Engineer: The target is ketosteroid isomerase from Actinomycetota: MDLSPEHDQLIDRLITAIQAADTEGVRAIYAPDARIWHNFDEREQTVDENLATLLDLHRRATGITYTEIQRYDAPGGCIEQHVLVGQAKGGPLRIPAMIRFWITDGRITRLEEYLDTRQALVMYTG

The starting minibinder is: MRDDELQLAVEKHGLEQTEAAQEIYRELIAADPGNEEFRAALAKLEAEERALRRKIREVERRIARR

A model of the two together, with the target as the first chain:
């Protein structure tokens, strides 16, 4: 199946809001009961918890930018591969990641992100 | 979200990530016990953990007194 232009545009708005630390812009894209999951822990975040993650990220790093973006259609939403880059006290940040999005009625209902936490250690060393 | 509740969530997230990073450094130290850079990083993370726990208690007390 081809990637939906509506899904493509929604995720563009999401990454733009994340890069800008625009918590209200991010909140508007999630369904109110959305769940955000990362492969490195056993928890599902609520929207408010995910916004706290976003703010902590911007506290620890500058120049947060999504690069090398590739998107694919997937059942119920889409997948994005990218590299998150930035500058942290411990050095340059470079995190390849993959995110599976579930989207209903123009909002993200679930997000599952896969990454290697060792690549994020520079945010905590410096 | 109220300002204090948002701050509490940010500090709790930071604590969780700090603890996860400590675990990674404990594994690195186990594999290379003489590495002074890994040991220094762990010590900084342990200090950050203590500071975060103090901050969390401070914010929780502010919320409780409202």
């Amino acid at each position: 199946m081809d990637l939906s232009p509506e899904h493509d545009q929604l995720i563009d708005r999401l990454i733009t809001a994340i890069q800008a630390a625009d918590t209200e812009g991010v909140r508007a894209i999630y369904a109110p009961d959305a769940r955000i999951w990362h492969n490195f822990d056993e928890r599902e975040q609520t929207v408010d918890e995910n916004l706290a993650t976003l703010l902590d990220l911007h506290r620890r790093a500058t120049g947060i930018t999504y690069t090398e973006i590739q998107r694919y259609d997937a059942p119920g939403g889409c997948i994005e591969q990218h590299v998150l880059v930035g500058q942290a006290k411990g050095g340059p940040l470079r995190i390849p990641a993959m995110i599976r999005f579930w989207i209903t009625d123009g909002r993200i209902t679930r997000l599952e992100e896969y990454l290697d936490t060792r690549q994020a250690l520079v945010m905590y060393t410096g | 979200m109220r300002d204090d509740e948002l701050q509490l969530a940010v500090e709790k997230h930071g604590l969780e990530q700090t603890e996860a990073a400590q675990e990674i450094y404990r594994e690195l130290i186990a594999a290379d016990p003489g590495n002074e850079e890994f040991r220094a990083a762990l010590a900084k993370l342990e200090a950050e953990e203590r500071a975060l726990r103090r901050k969390i208690r401070e914010v929780e007390r502010r919320i409780a007194r409202r």

Analyst: Every structure and outcome here is computed, and none is measured.

Engineer: Does A21V in the binder sacrifice binding strength?

Analyst: Yes, predicted strength drops. A21, in helix 1, rests against the target's Y124, and with valine the binder has no reliable placement. The branched side chain may crowd that spot in this sequence. The starting design remains the reference, the best so far.

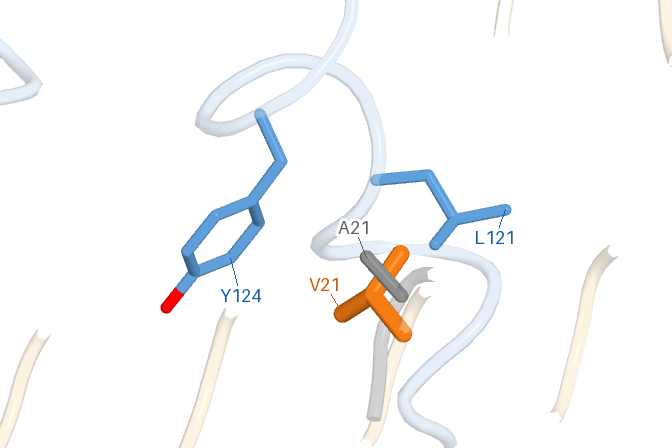
A21V beside target L121 and Y124, with the old side chain gray, the new one orange and target residues blue. These views use one predicted model apiece and draw its polar contacts as dashes; the text follows the consensus of the predictions, so the two can differ.

Engineer: Would G14K with L45F disrupt binding?

Analyst: Yes, modelled binding is badly disrupted. Binder G14 grazes target D56, R59 and R60, while L45 in helix 2 leans on target Y124. No dependable complex forms. Lysine may repel the arginines, or phenylalanine may be too bulky.

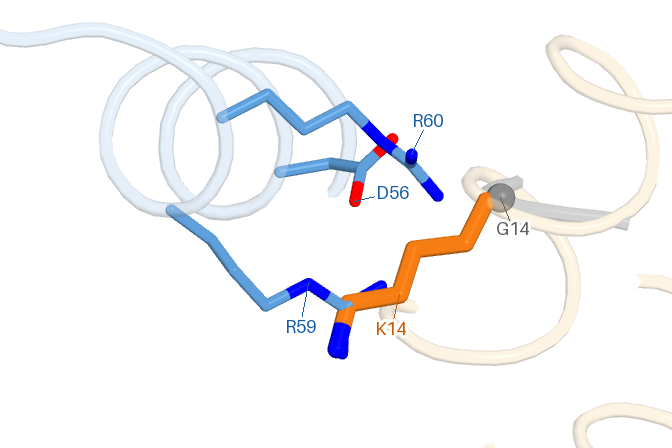
G14K laid onto the earlier pose, near target D56, R59 and R60.

Engineer: I only have budget for improvements. Does K44E qualify?

Analyst: It qualifies; predicted binding goes up. K44 in helix 2 only skims target G126. Glutamate forms a salt bridge with target K89 and hydrogen bonds to T125 and the G126 backbone, so reversing the charge probably suits that lysine. Elsewhere, binder H13 gains a hydrogen bond to target D56, and binder E48 loses its bridge to target R60. This becomes the reference.

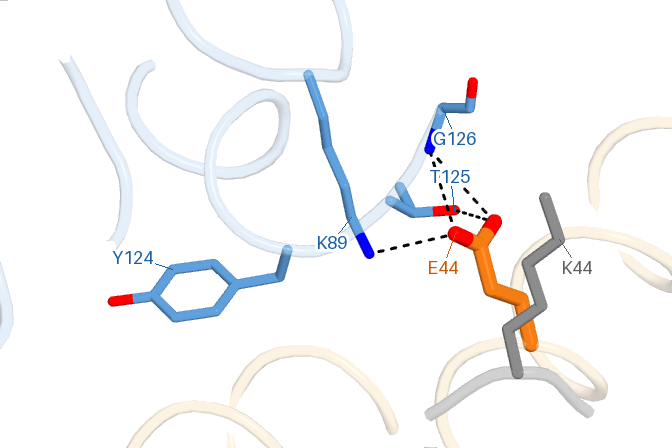
K44E with target K89, Y124, T125 and G126.

Engineer: Good or bad for binding: E11W?

Analyst: Very bad, by prediction. E11 in helix 1 pairs with target R59. Tryptophan trades that charge for bulk, which may be why the binder's position becomes uncertain.

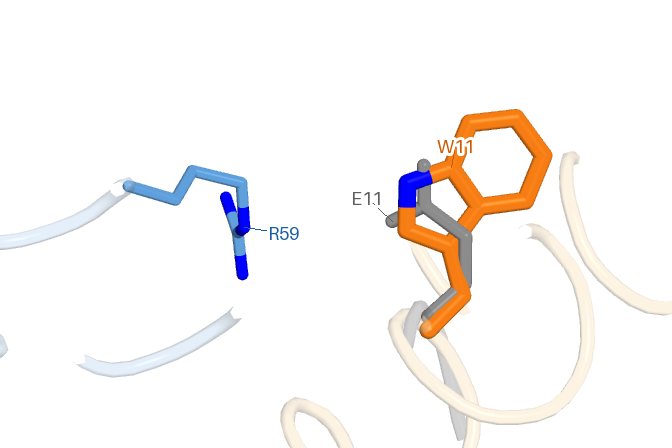
E11W with target R59.

Engineer: With G14Q and E44N, does the binder become less sticky?

Analyst: Yes, far less sticky in the model, with no trustworthy pose. Asparagine lacks the charge E44 offers target K89, and glutamine adds a side chain where glycine lies close to the target's helix. Either could be responsible.

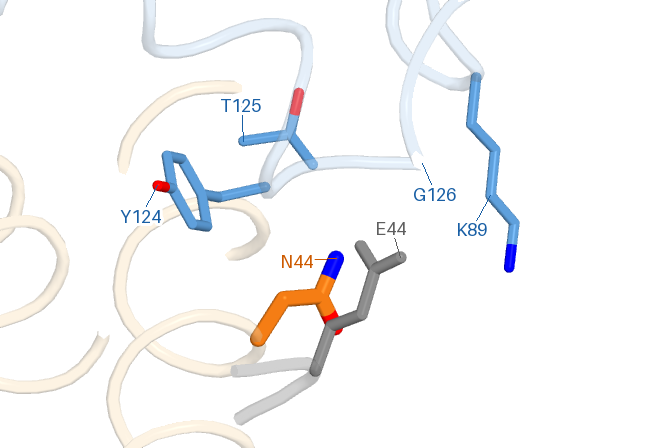
E44N with target K89, Y124, T125 and G126.

Engineer: Identify the impact of Y25L with E27D.

Analyst: Computed strength decreases sharply. In helix 1, Y25 lies against target L121 and T125, but leucine reaches only T125. Aspartate loses E27's salt bridge to target R118, and binder E44 also lets go of T125. Both replacements may simply be too short.

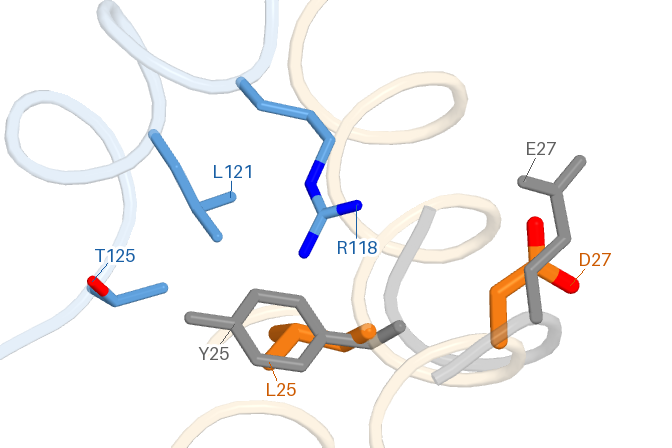
Y25L and E27D with target R118, L121 and T125.

Engineer: Does L45K sacrifice binding strength?

Analyst: Yes, a great deal of predicted strength. Binder L45 nestles against target Y124 and T125, and the lysine variant finds no convincing fit. Burying a charge beside that aromatic ring is probably costly.

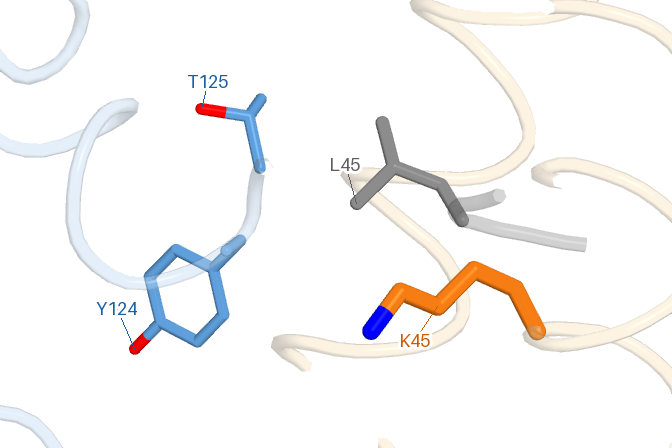
L45K with target Y124 and T125.

Engineer: Would L28F with E44P disrupt binding?

Analyst: Yes, severe disruption is predicted. L28 in helix 1 hardly reaches target R118, whereas phenylalanine settles against R118 and L121. Proline, however, loses E44's links to target K89, T125 and G126 and may distort helix 2, where A41 loses contact with T125. That points to proline, though this step doesn't isolate it.

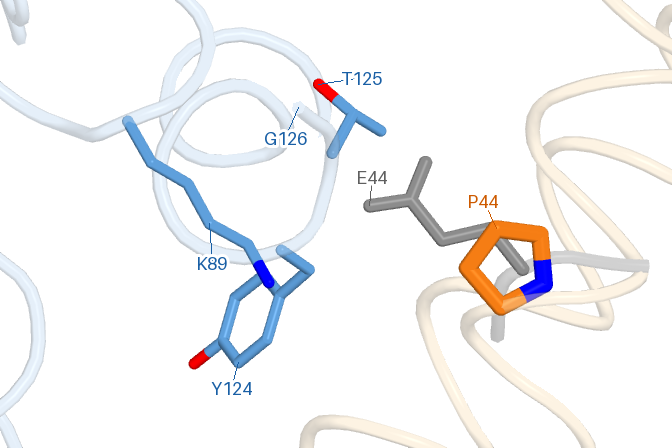
E44P with target K89, Y124, T125 and G126.

Engineer: Does L52W earn a place in my budget?

Analyst: It doesn't; expected binding falls steeply. L52 in helix 2 just brushes target R60. Tryptophan may not fit, but without a reliable pose the contacts can't tell us.

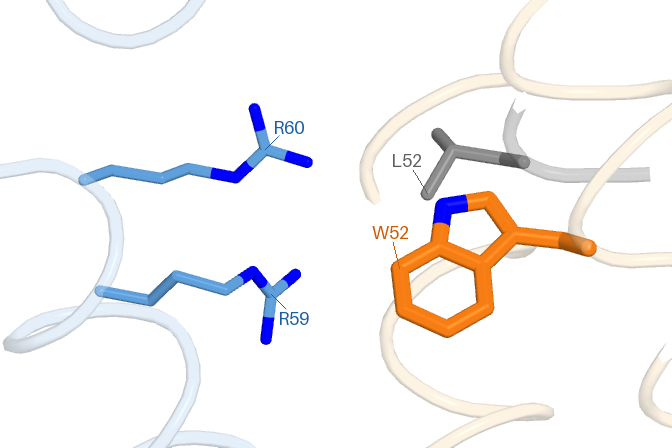
L52W with target R59 and R60.

Engineer: Good or bad: A21P?

Analyst: Very bad, as modelled. Proline keeps alanine's contact with target Y124 and adds L121, but binder V10 and H13 lose interactions with target D56. Proline lacks the backbone hydrogen a helix needs, so strain may outweigh the added contact.

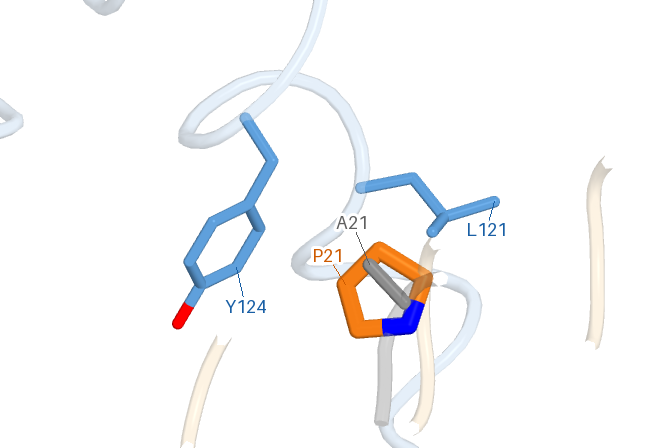
A21P with target L121 and Y124.

Engineer: Do A21I and L45F make the binder less sticky?

Analyst: Yes, much less sticky by prediction, and no clear pose emerges. Both binder positions touch target Y124, so enlarging them together may crowd its ring.

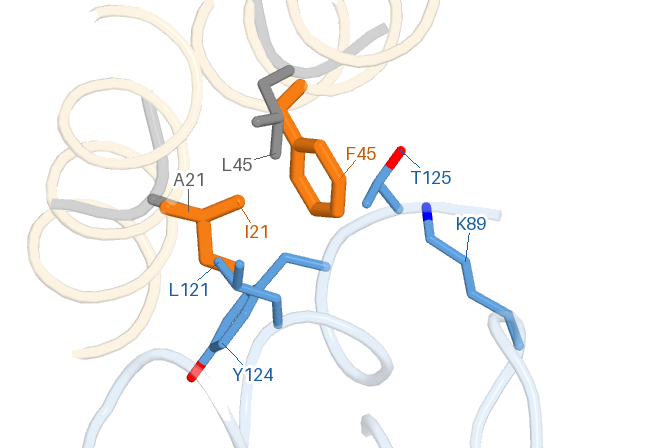
L45F and A21I laid onto the earlier pose, with target K89, L121, Y124 and T125.

Engineer: What is the impact of L45A?

Analyst: Predicted strength decreases. Leucine covers target Y124 and T125, while alanine scarcely meets Y124. Binder I24 and E27 also lose their hold on target R118. Alanine probably buries too little surface, though it costs less than lysine does.

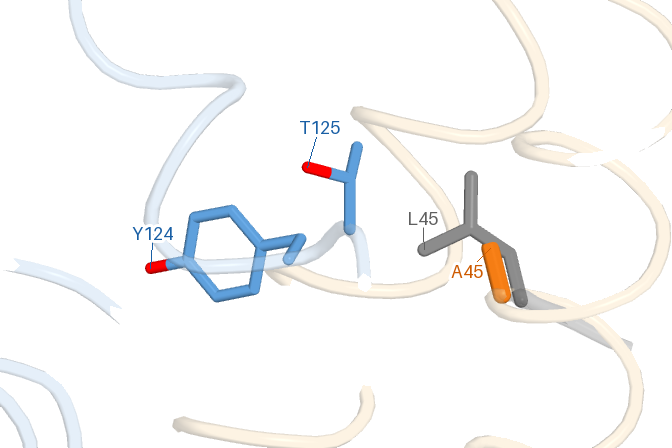
L45A with target Y124 and T125.

Engineer: Does Q17S with A21V sacrifice strength?

Analyst: No, predicted strength improves. In helix 1, serine keeps Q17's contact with target Y124 and adds a hydrogen bond to it, while valine spans target L121 and Y124. Binder Y25 gains a hydrogen bond to target T125 and binder E48 regains target R60, though the binder's H13 bond to target D56 and E27 bridge to target R118 are lost.

Valine alone hurts in the first step, so perhaps the smaller serine makes room for it. K44E is also present now, and neither new replacement can take sole credit. Both join the reference.

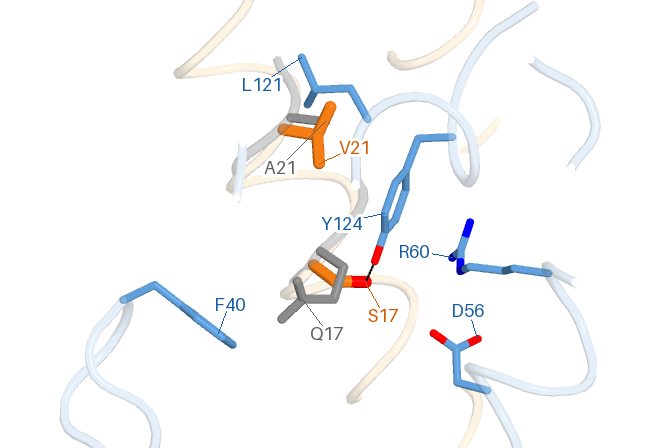
Q17S and A21V with target F40, D56, R60, L121 and Y124.

Engineer: Would V10A with T18I disrupt binding?

Analyst: Yes, heavily, in the prediction. V10 in helix 1 sits against target A52, L55 and D56. Alanine keeps only A52, adding a backbone hydrogen bond to target R59, which loses its bridge to binder E11. Isoleucine exchanges T18's hydrogen bond to target R60 for contact with Y124. Both plausibly loosen the grip on the same target helix.

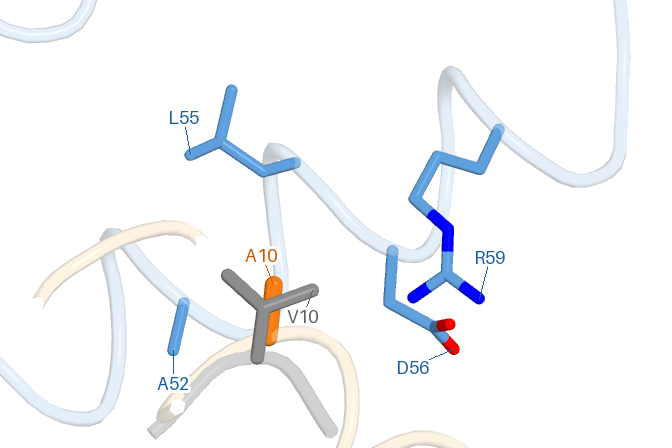
V10A with target A52, L55, D56 and R59.

Engineer: I can still pay only for gains. Does A41D qualify?

Analyst: It qualifies; computed binding goes up. Both residues at this helix 2 position touch target T125, so the contacts don't explain the gain. D41 enters the reference.

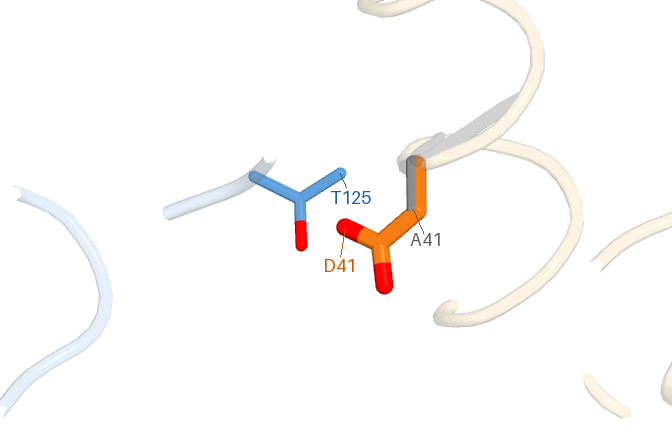
A41D with target T125.

Engineer: Is E44L good or bad for binding?

Analyst: Very bad, the prediction says. Glutamate engages target K89, T125 and the G126 backbone, while leucine makes no lasting contact. This single replacement suggests the site needs the carboxylate, consistent with the asparagine and proline variants.

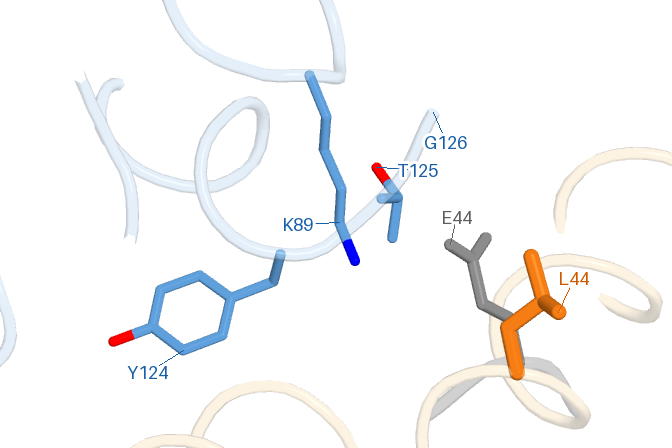
E44L with target K89, Y124, T125 and G126.

Engineer: With H13A and L28F, is the binder less sticky?

Analyst: No, it is predicted to be stickier. In helix 1, alanine gives up H13's hydrogen bonds to target T53 and D56 and touches A52 instead. Phenylalanine again turns a marginal contact into packing against target R118 and L121, this time with binder E44 intact. The ring may bury more surface, and histidine's bonds may be worth little, but the effects aren't separated. Both carry forward.

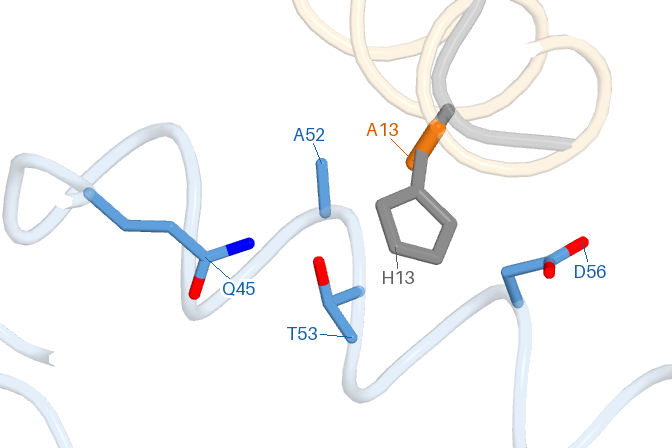
H13A with target Q45, A52, T53 and D56.

Engineer: Identify the impact of E16R with E27Q.

Analyst: Predicted strength is essentially unaffected. These helix 1 glutamates bridge to target R43 and R118 respectively in the current reference, and neither replacement holds a steady contact. The bridges may be exposed to water and contribute little. The reference stays.

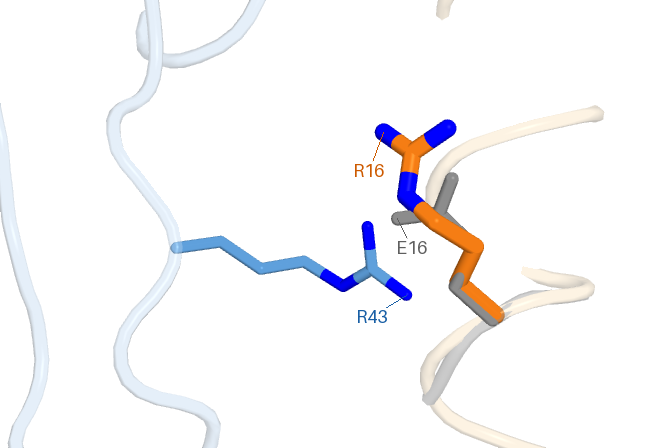
E16R with target R43.

Engineer: Which design is best overall?

Analyst: The one carrying H13A, Q17S, A21V, L28F, A41D and K44E. It is predicted to bind far better than the start, with a confidently modelled interface: MRDDELQLAVEKAGLESTEAVQEIYREFIAADPGNEEFRADLAELEAEERALRRKIREVERRIARR

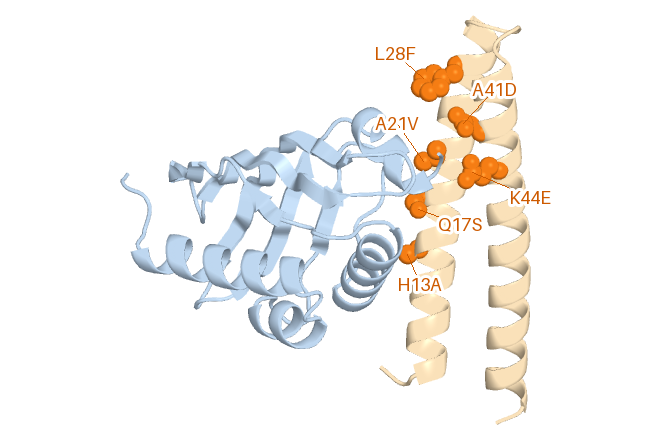
The final complex, with the target pale blue, the binder pale orange and side chains that differ from the start as orange spheres.

Engineer: What does this target want from a binder?

Analyst: The predictions favor a fitted, largely nonpolar surface over target R118, L121, Y124 and T125, supplied by binder V21, I24, Y25, F28 and L45, with S17 hydrogen bonding to the target's tyrosine. V21 is favored together with S17, and F28 together with A13. D41 helps for unclear reasons.

They also favor glutamates at binder positions 44 and 11, facing target K89 and R59. Along the target helix from A52 to R60, they support keeping the binder's nonpolar V10, tiny G14 and polar T18, although that evidence comes from paired replacements.

They disfavor proline in either binder helix, tryptophan at 11 or 52, loss of the charge at 44, shortening 25 and 27 together, and a charged or much smaller side chain at 45.